# Stepwise substitutions in an antibody Fv against a DUF4911 domain-containing protein

The target was a DUF4911 domain-containing protein from Eubacteriales, possibly a single domain of it (residues unprefixed): METGDKLMNFSEPQGVQLSDLDLIIKARIDRSQIQLLCKLVEGLGHLGVVTTTNKALGEVMIQTTRHCWPELEGVVKEMPLEIEFV

The starting Fv (heavy chain H:, light chain L:, each numbered sequentially) was: VH: EVQLVESGGGLVQPGGSLRLSCAASGFTSSTYSMHWVRQAPGKGLEWVAATYNIIDLTTYADSVKGRFTISADTSKNTAYLQMNSLRAEDTAVYYCARNDPTKSSGLQYWGQGTLVTVSS VL: DIQMTQSPSSLSASVGDRVTITCRASQSVSDRFAWYQQKPGKAPKLLIYSADNLQSGVPSRFSGSRSGTDFTLTISSLQPEDFATYYCQQGYKTYTFGQGTKVEIK

This is the structural model for those sequences.
């Protein structure tokens, strides 16, 4: 039974509208760390949205802006996450 | 002027305890992690512990697991290292350090260190 | 569990020499890799982050490179202020430092 594949809700209130998102970052992360990544991105005040595209393979998509990505990338790489951007 | 200031170092007997503090001031960027790194006299750098407060995670080097506890008080912009069951090999200068959010995996900011001596 | 094997442990060089220090990770660490300089009695100073990015305020004679799990710090023309100990560091799984390379005046 597949549950919880979508880690963030596009309807979240906020400072970032879906129409403002102009950058898609694809990544592979250790499957066990997907929840940590989602917690991180949510805690950063909605600088991006994480969608799990293949849970078994640890494939995720991060939707963000070109303006926000440099900071978001730096913070993600600061965390002890086994993540590779594709 | 950004600054990290360690305190709480001193002389302690083997088996004793000590709590280190790392006070941060002057930073305009957010803090997502704080690290402790130690250096025994005449030796290299050894990472000790980190707290990643935004994801509620703490991590430890194997050499200190079960004996040391890292924590933070974000209202005081201060991190702590509680050191228990101290051994002679824990004698070192203890630095706190943090990343810049745009400088992944690099510890850009360091304190000047506080000396811990574990000796009879 | 990631070991960082740094070499050499020490070297002697003259002002103006090209200096190369290498560090090998025991597994892939992606680009979560940094180089530090430390002078006696001082805290370490970040030189290179993300394997090959020069930290602000660091002279351009310093450069970093990566080939797989092998990382290199190069000082193109050694200056008097560069006599120090250099450390590599991975940040992929927790943090691990190399053993250090002491660069001494010849």
């Amino acid at each position: 039974m597949e549950t919880g594949d979508k880690l963030m809700n596009f309807s979240e209130p906020q400072g970032v509208q879906l129409s403002d998102l102009d950058l898609i970052i694809k990544a592979r992360i250790d499957r066990s760390q997907i929840q940590l990544l989602c917690k991180l991105v949510e805690g950063l005040g909605h600088l991006g949205v994480v969608t799990t595209t293949n849970k078994a393979l640890g494939e995720v998509m991060i939707q963000t802006t070109r303006h926000c990505w440099p900071e978001l990338e730096g913070v993600v790489k600061e965390m002890p996450l086994e993540i590779e951007f594709v | 002027e950004v600054q990290l200031v360690e305190s709480g170092g001193g002389l302690v007997q083997p088996g004793g305890s000590l709590r280190l503090s790392c006070a941060a001031s002057g930073f305009t960027s957010s803090t997502y992690s704080m690290h402790w790194v130690r250096q025994a006299p005449g030796k290299g750098l050894e990472w000790v512990a980190a707290t990643y407060n935004i994801i509620d995670l703490t991590t430890y080097a194997d050499s200190v697991k079960g004996r040391f506890t890292i924590s933070a008080d974000t209202s005081k912009n201060t991190a702590y290292l509680q050191m228990n069951s101290l051994r002679a090999e824990d004698t070192a200068v203890y630095y706190c350090a943090r990343n810049d959010p745009t400088k992944s995996s690099g510890l850009q900011y360091w304190g000047q260190g506080t000396l811990v001596t574990v000796s009879s | 569990d990631i070991q960082m094997t740094q070499s050499p442990s020490s070297l002697s060089a003259s002002v103006g020499d090209r200096v190369t220090i290498t560090c090998r990770a025991s597994q892939s660490v992606s680009d979560r890799f940094a180089w530090y300089q430390q002078k006696p009695g001082k805290a370490p100073k970040l030189l290179i982050y993300s394997a090959d990015n020069l930290q602000s305020g660091v002279p351009s004679r310093f450069s970093g490179s990566r080939s797989g799990t092998d990382f290199t710090l190069t000082i193109s023309s050694l200056q008097p202020e560069d006599f120090a100990t250099y450390y590599c560091q991975q940040g992929y799984k927790t943090y691990t430092f190399g053993q250090g390379t002491k660069v001494e005046i010849k």

Every structure here, and every gain, loss or lack of change in binding, is a computational estimate rather than a measurement.

Step 1. With the starting design as the reference, Y to N at position H:32 and R to N at position L:32 made predicted binding far weaker. In the first loops of their chains, H:Y32 had rested against L44 and V75, while L:R32 had lain along K77 and hydrogen-bonded to the backbone of L81 and I83. The variant had no reliable pose. Asparagine offers neither a ring's surface nor arginine's reach, so either loss could have mattered.

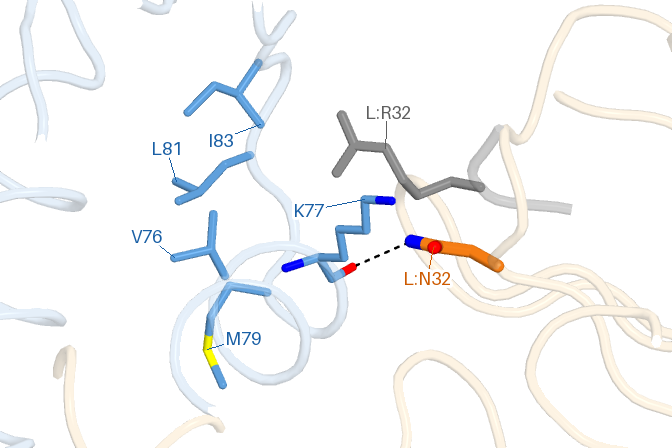
R to N at position L:32 near target K77, L81 and I83, with the old side chain gray, the new one orange and target residues blue. Here and below, any dashes link polar atoms that lie close in one sampled model; only those that persist from model to model count as bonds in the text.

Step 2. Y to F at position H:52 and I to V at position H:54, both in CDR-H2, were predicted to diminish binding. H:F52 kept the tyrosine's contacts with M79 and P80 and added E78. The smaller H:V54 still met L40, G43 and L44 but no longer reached M79. The salt bridge from H:D56 to K39 also disappeared, and CDR-H3 traded contacts at H:S104 for others at H:P101 and H:T102. Thinner hydrophobic packing may have contributed to the decline.

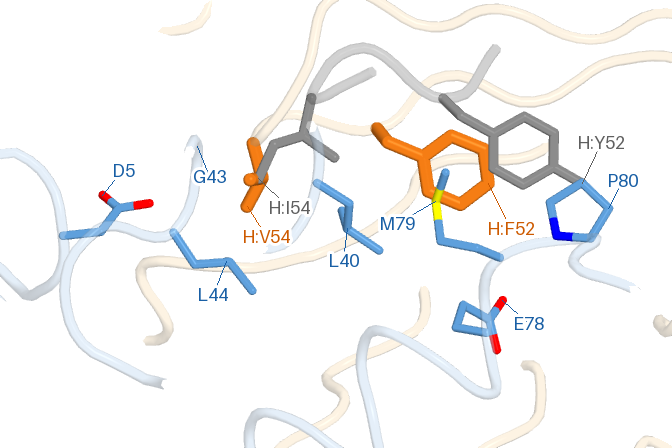
I to V at position H:54 and Y to F at position H:52, with target L40, L44, M79 and P80.

Step 3. A variant with Y to L at position H:32 and K to Q at position L:93 was predicted to bind far worse. H:L32 only grazed E78, giving up the tyrosine's packing on L44 and V75, and H:S104 left G74. In CDR-L3, L:Q93 stayed against E82 and gained a hydrogen bond to it, although a positive charge beside that acid was removed. The new bond evidently did not offset the losses.

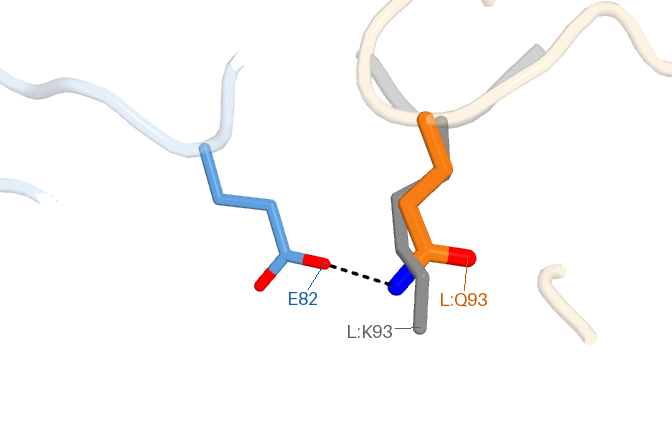
K to Q at position L:93, with target E82.

Step 4. L to A at position H:57 together with D to V at position L:31 was predicted to be strongly deleterious. H:L57 had covered P80, and L:D31 had formed a salt bridge with K77. No dependable pose emerged for the variant. Alanine has little surface to lay against a proline ring, and valine cannot pair with a lysine's charge, so both substitutions were plausible causes.

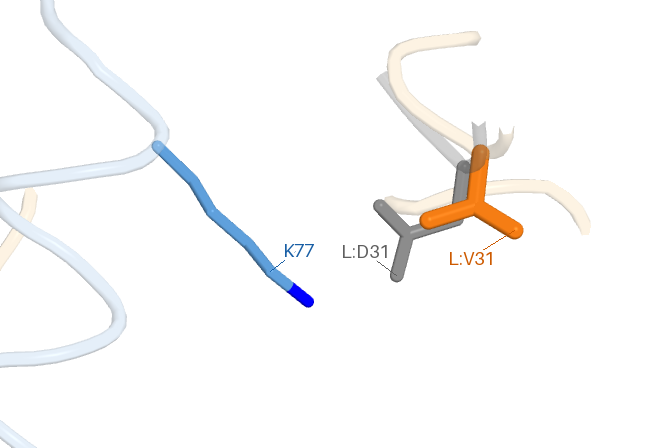
D to V at position L:31, with target K77.

Step 5. N to G at position H:99 and Y to F at position L:92 made predicted binding stronger. In CDR-H3, H:N99 had packed against E78, which the glycine scarcely met, while L:F92 sat on E82 as the tyrosine had. Elsewhere, H:P101 settled onto G74 and V75, and H:I55 gained a backbone hydrogen bond to K39, whereas H:S104 lost G74 and L:S30 lost its hydrogen bond to E84. Glycine may have let the loop seat differently, but neither substitution was tested alone. This variant became the reference.

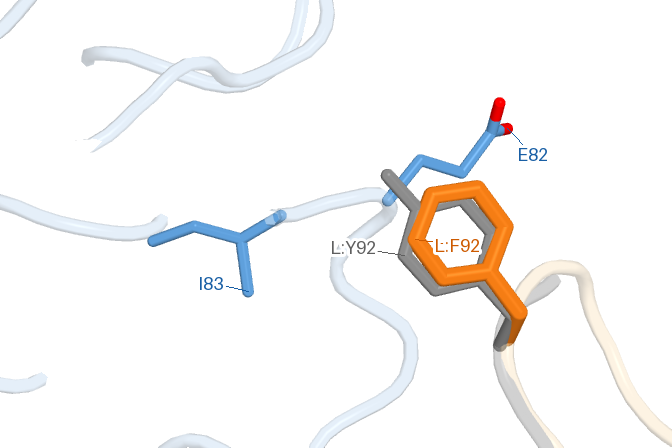
Y to F at position L:92, with target E82 and I83.

Step 6. D to H at position H:100, S to R at position H:104 and Y to K at position L:95 left the Fv less likely to bind, by the model. The backbone hydrogen bond from H:D100 to E78 vanished with the histidine. H:R104 reached further than serine, forming a salt bridge with E73 but also bringing its positive charge close to K77. L:K95, like the tyrosine, hardly met E78. The pose shifted and H:P101 came off G74 and V75, suggesting that the new salt bridge cost more than it returned.

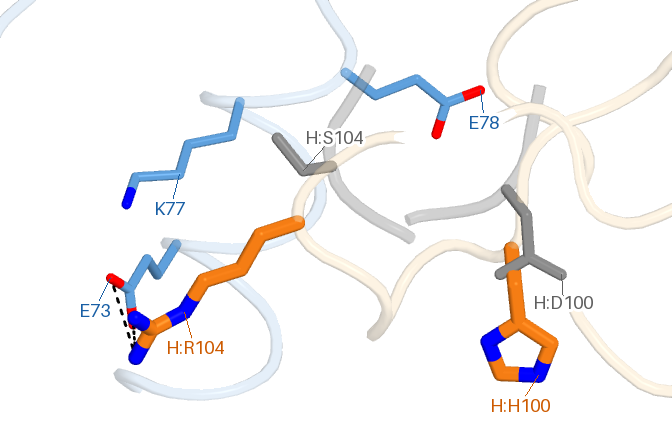
S to R at position H:104 and D to H at position H:100, with target E73, K77 and E78.

Step 7. Predicted binding was much weaker with Y to L at position H:52 and S to R at position H:104. H:Y52 had lain on M79 and P80, while H:S104 had only skimmed K77 and E78. The variant could not be placed with confidence. Leucine is hydrophobic but lacks a flat face for this patch, and arginine may again have been awkward beside K77.

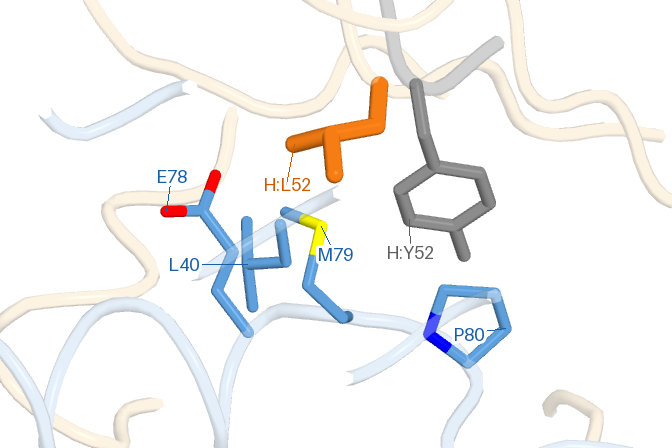
Y to L at position H:52, with target E78, M79 and P80.

Step 8. S to L at position H:105 and R to A at position L:32 were predicted to diminish binding sharply. H:S105 had made only glancing contact with K77, but L:R32 had packed against it and hydrogen-bonded to the backbone of K77, M79 and L81. Alanine cannot supply those side-chain bonds. As in step 1, replacing this arginine coincided with the loss of a credible pose, although the bulkier leucine may have contributed.

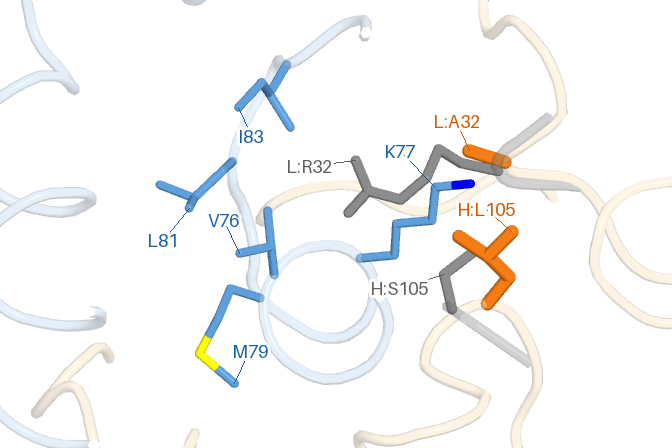
R to A at position L:32 and S to L at position H:105, with target K77, M79, L81 and I83.

Step 9. G to N at position L:91 and Y to F at position L:95, both in CDR-L3, were predicted to boost binding. Where glycine had made no lasting contact, L:N91 hydrogen-bonded to the backbone of K77. L:F95 gave up the tyrosine's faint contact with E78, and H:T102 came to rest on E71. A short amide suits an exposed backbone group, making the new bond a reasonable explanation, though its effect was not isolated. Both substitutions were carried into the new reference.

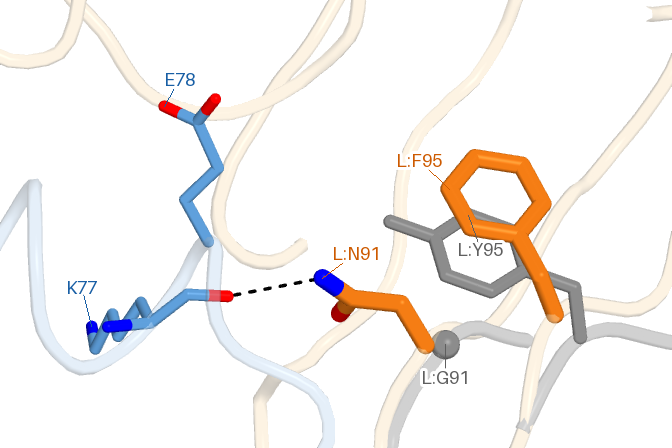
G to N at position L:91 and Y to F at position L:95, with target K77 and E78.

Step 10. The combination of Y to D at position H:32, Y to H at position H:52 and S to D at position L:30 was predicted to bind far worse. H:D32 abandoned L44 and V75, nonpolar partners ill suited to a carboxylate. H:H52 remained on M79 and P80, and L:D30 remained on E84, now placing one acid beside another. H:S33 lost its hydrogen bonds to E78, and H:D56 its salt bridge with K39, so the damage appeared to spread beyond the substituted sites.

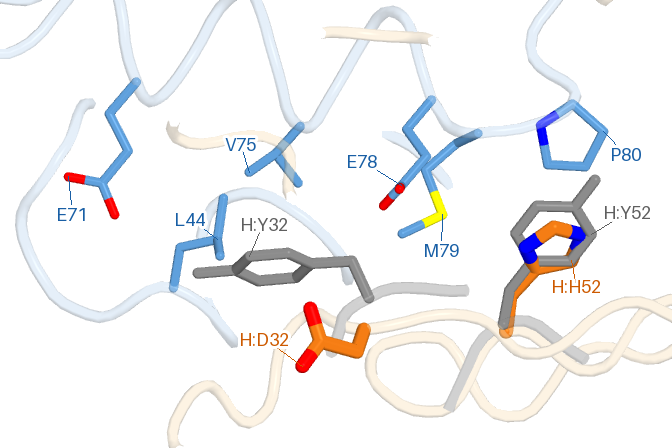
Y to H at position H:52 and Y to D at position H:32, with target L44, V75, M79 and P80.

Step 11. With Y to H at position H:52, I to V at position H:54 and P to L at position H:101, the Fv was much less likely to bind, by the model. The original residues had together covered L40, G43, L44, G74, V75, M79 and P80. No trustworthy pose remained to inspect. Shrinking the CDR-H2 side chains while removing a proline's constraint on CDR-H3 may have disturbed too much of this largely nonpolar contact.

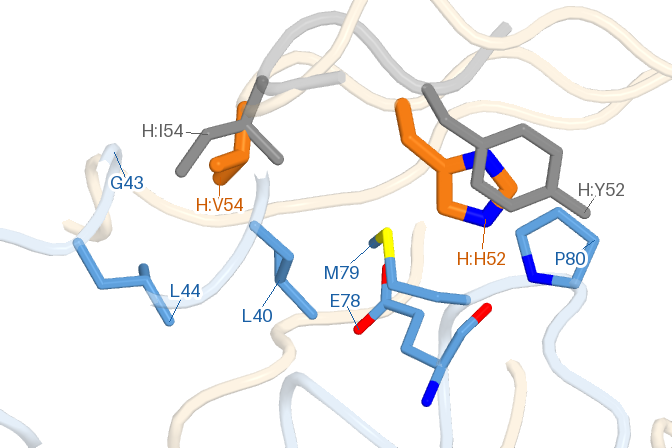
I to V at position H:54 and Y to H at position H:52, with target L40, L44, M79 and P80.

Step 12. I to F at position H:54 and S to T at position L:30 were predicted to be deleterious. H:F54 kept L40, L44 and M79 and exchanged G43 for V75, while L:T30 touched E84 as serine had. H:P101 gained E78 and L:F95 gained P80, but H:Y32 lost L44 and V75, and H:S33 lost its backbone hydrogen bond to E78. The ring seemed to take over the tyrosine's site, though the contacts did not settle which substitution caused the decline.

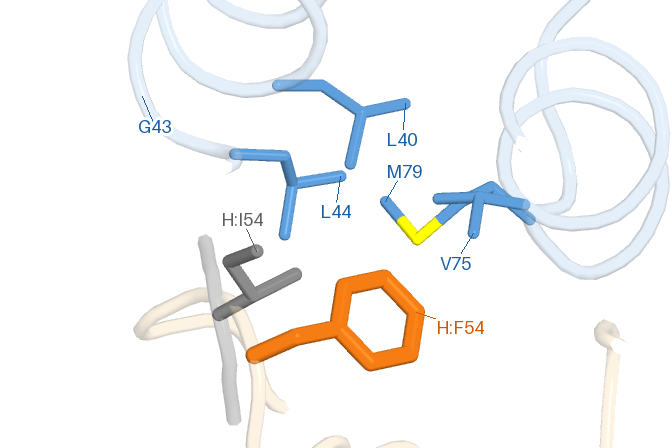
I to F at position H:54, with target L40, L44, V75 and M79.

Step 13. S to N at position H:33 and Y to P at position H:52 made predicted binding far weaker. H:S33 had hydrogen-bonded to E78 through both backbone and side chain, whereas H:N33 bonded only to that residue's backbone. H:P52 still touched M79 and P80, but H:Y32 left L44 and V75, and H:I55 left L36. New contacts from H:T31, H:T59 and L:F95 did not compensate. Proline's small, rigid ring may have reshaped CDR-H2.

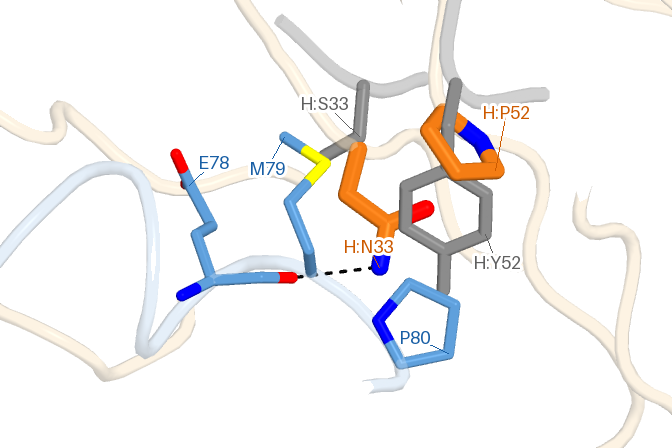
Y to P at position H:52 and S to N at position H:33, with target E78, M79 and P80.

Step 14. I to F at position H:54, L to Y at position H:57 and S to P at position H:104 were predicted to be beneficial. H:F54 spanned L40, L44, V75, E78 and M79. H:Y57 extended the leucine's contact with P80 to L36 and M79, and H:P104 packed on G74 and K77, where serine had made no stable contact. H:Y52 and H:P101 gained E78, and H:D56 gained a backbone hydrogen bond to K39. H:Y32 and H:S33 lost the same contacts as in step 12, so the different outcome may have reflected the added packing at H:57 and H:104. All three substitutions entered the reference.

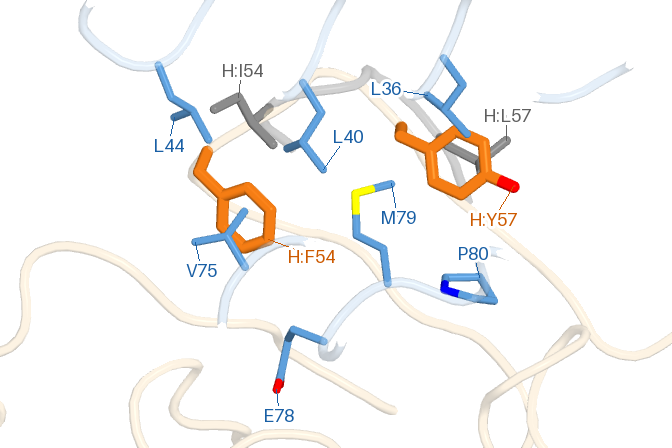
I to F at position H:54 and L to Y at position H:57, with target L36, L40, L44, V75, M79 and P80.

Step 15. T to Y at position H:59 and P to V at position H:101 were predicted to be about neutral. H:Y59 lay on M79 and P80, where threonine had only brushed P80, and H:V101 added G74 to the proline's contacts with V75 and E78. However, H:Y57 lost P80, and H:D56 lost its backbone bond to K39. The tyrosines may simply have competed for one surface. The reference was retained.

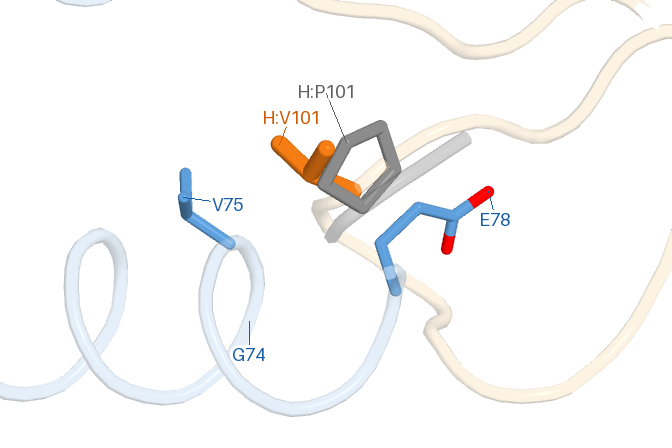
P to V at position H:101, with target G74, V75 and E78.

Step 16. A variant with Y to V at position H:52 and D to A at position H:100 was predicted to bind much worse. H:V52 kept M79 but lost E78. H:A100 made a backbone hydrogen bond to E78, which the aspartate had only grazed, and H:P101 gained G74. Meanwhile, H:F54 and H:I55 came off M79, and H:Y57 came off P80, suggesting that H:Y52 had helped hold its neighbors in place.

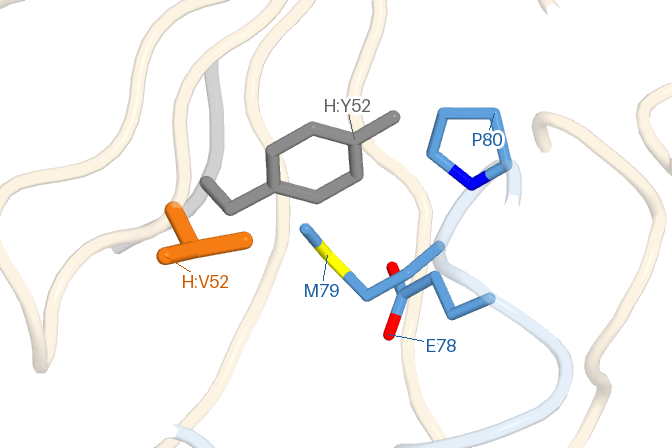
Y to V at position H:52, with target E78, M79 and P80.

The best design was the reference from step 14, combining the substitutions of steps 5, 9 and 14. It had a confidently modelled interface and was predicted to bind far better than the starting Fv.

Its sequence was: VH: EVQLVESGGGLVQPGGSLRLSCAASGFTSSTYSMHWVRQAPGKGLEWVAATYNFIDYTTYADSVKGRFTISADTSKNTAYLQMNSLRAEDTAVYYCARGDPTKPSGLQYWGQGTLVTVSS VL: DIQMTQSPSSLSASVGDRVTITCRASQSVSDRFAWYQQKPGKAPKLLIYSADNLQSGVPSRFSGSRSGTDFTLTISSLQPEDFATYYCQQNFKTFTFGQGTKVEIK

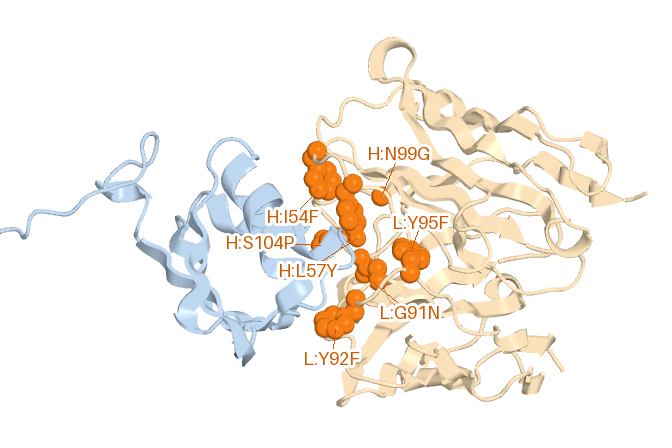
The final complex, with the target pale blue, the binder pale orange and the side chains that differ from the start as orange spheres.

Overall, the predictions favored broad nonpolar coverage of target L36, L40, L44, V75, M79 and P80. CDR-H2 supplied it through H:Y52, H:F54, H:I55 and H:Y57, although H:F54 appeared in an improved design only alongside H:Y57 and H:P104. Compact nonpolar residues at H:101 and H:104 suited the helix carrying G74, V75 and K77.

Around K77 and E78, the predictions favored well-placed polar groups: the acid L:D31 against the K77 charge, the small hydroxyl of H:S33 at E78, and L:R32, L:N91 and H:S105 bonding to exposed target backbone between K77 and I83. L:F92 and L:K93 covered E82 beside them.

The predictions disfavored every variant that replaced H:Y52 or L:R32, as well as those replacing H:Y32, though that ring no longer packed on the target in the final design. Variants that shortened H:54 or H:57, put arginine beside K77 or put an acid beside E84 also fared worse. Because substitutions always came in groups, these preferences remained inferences, and an added contact was no guarantee of better predicted binding when existing ones gave way.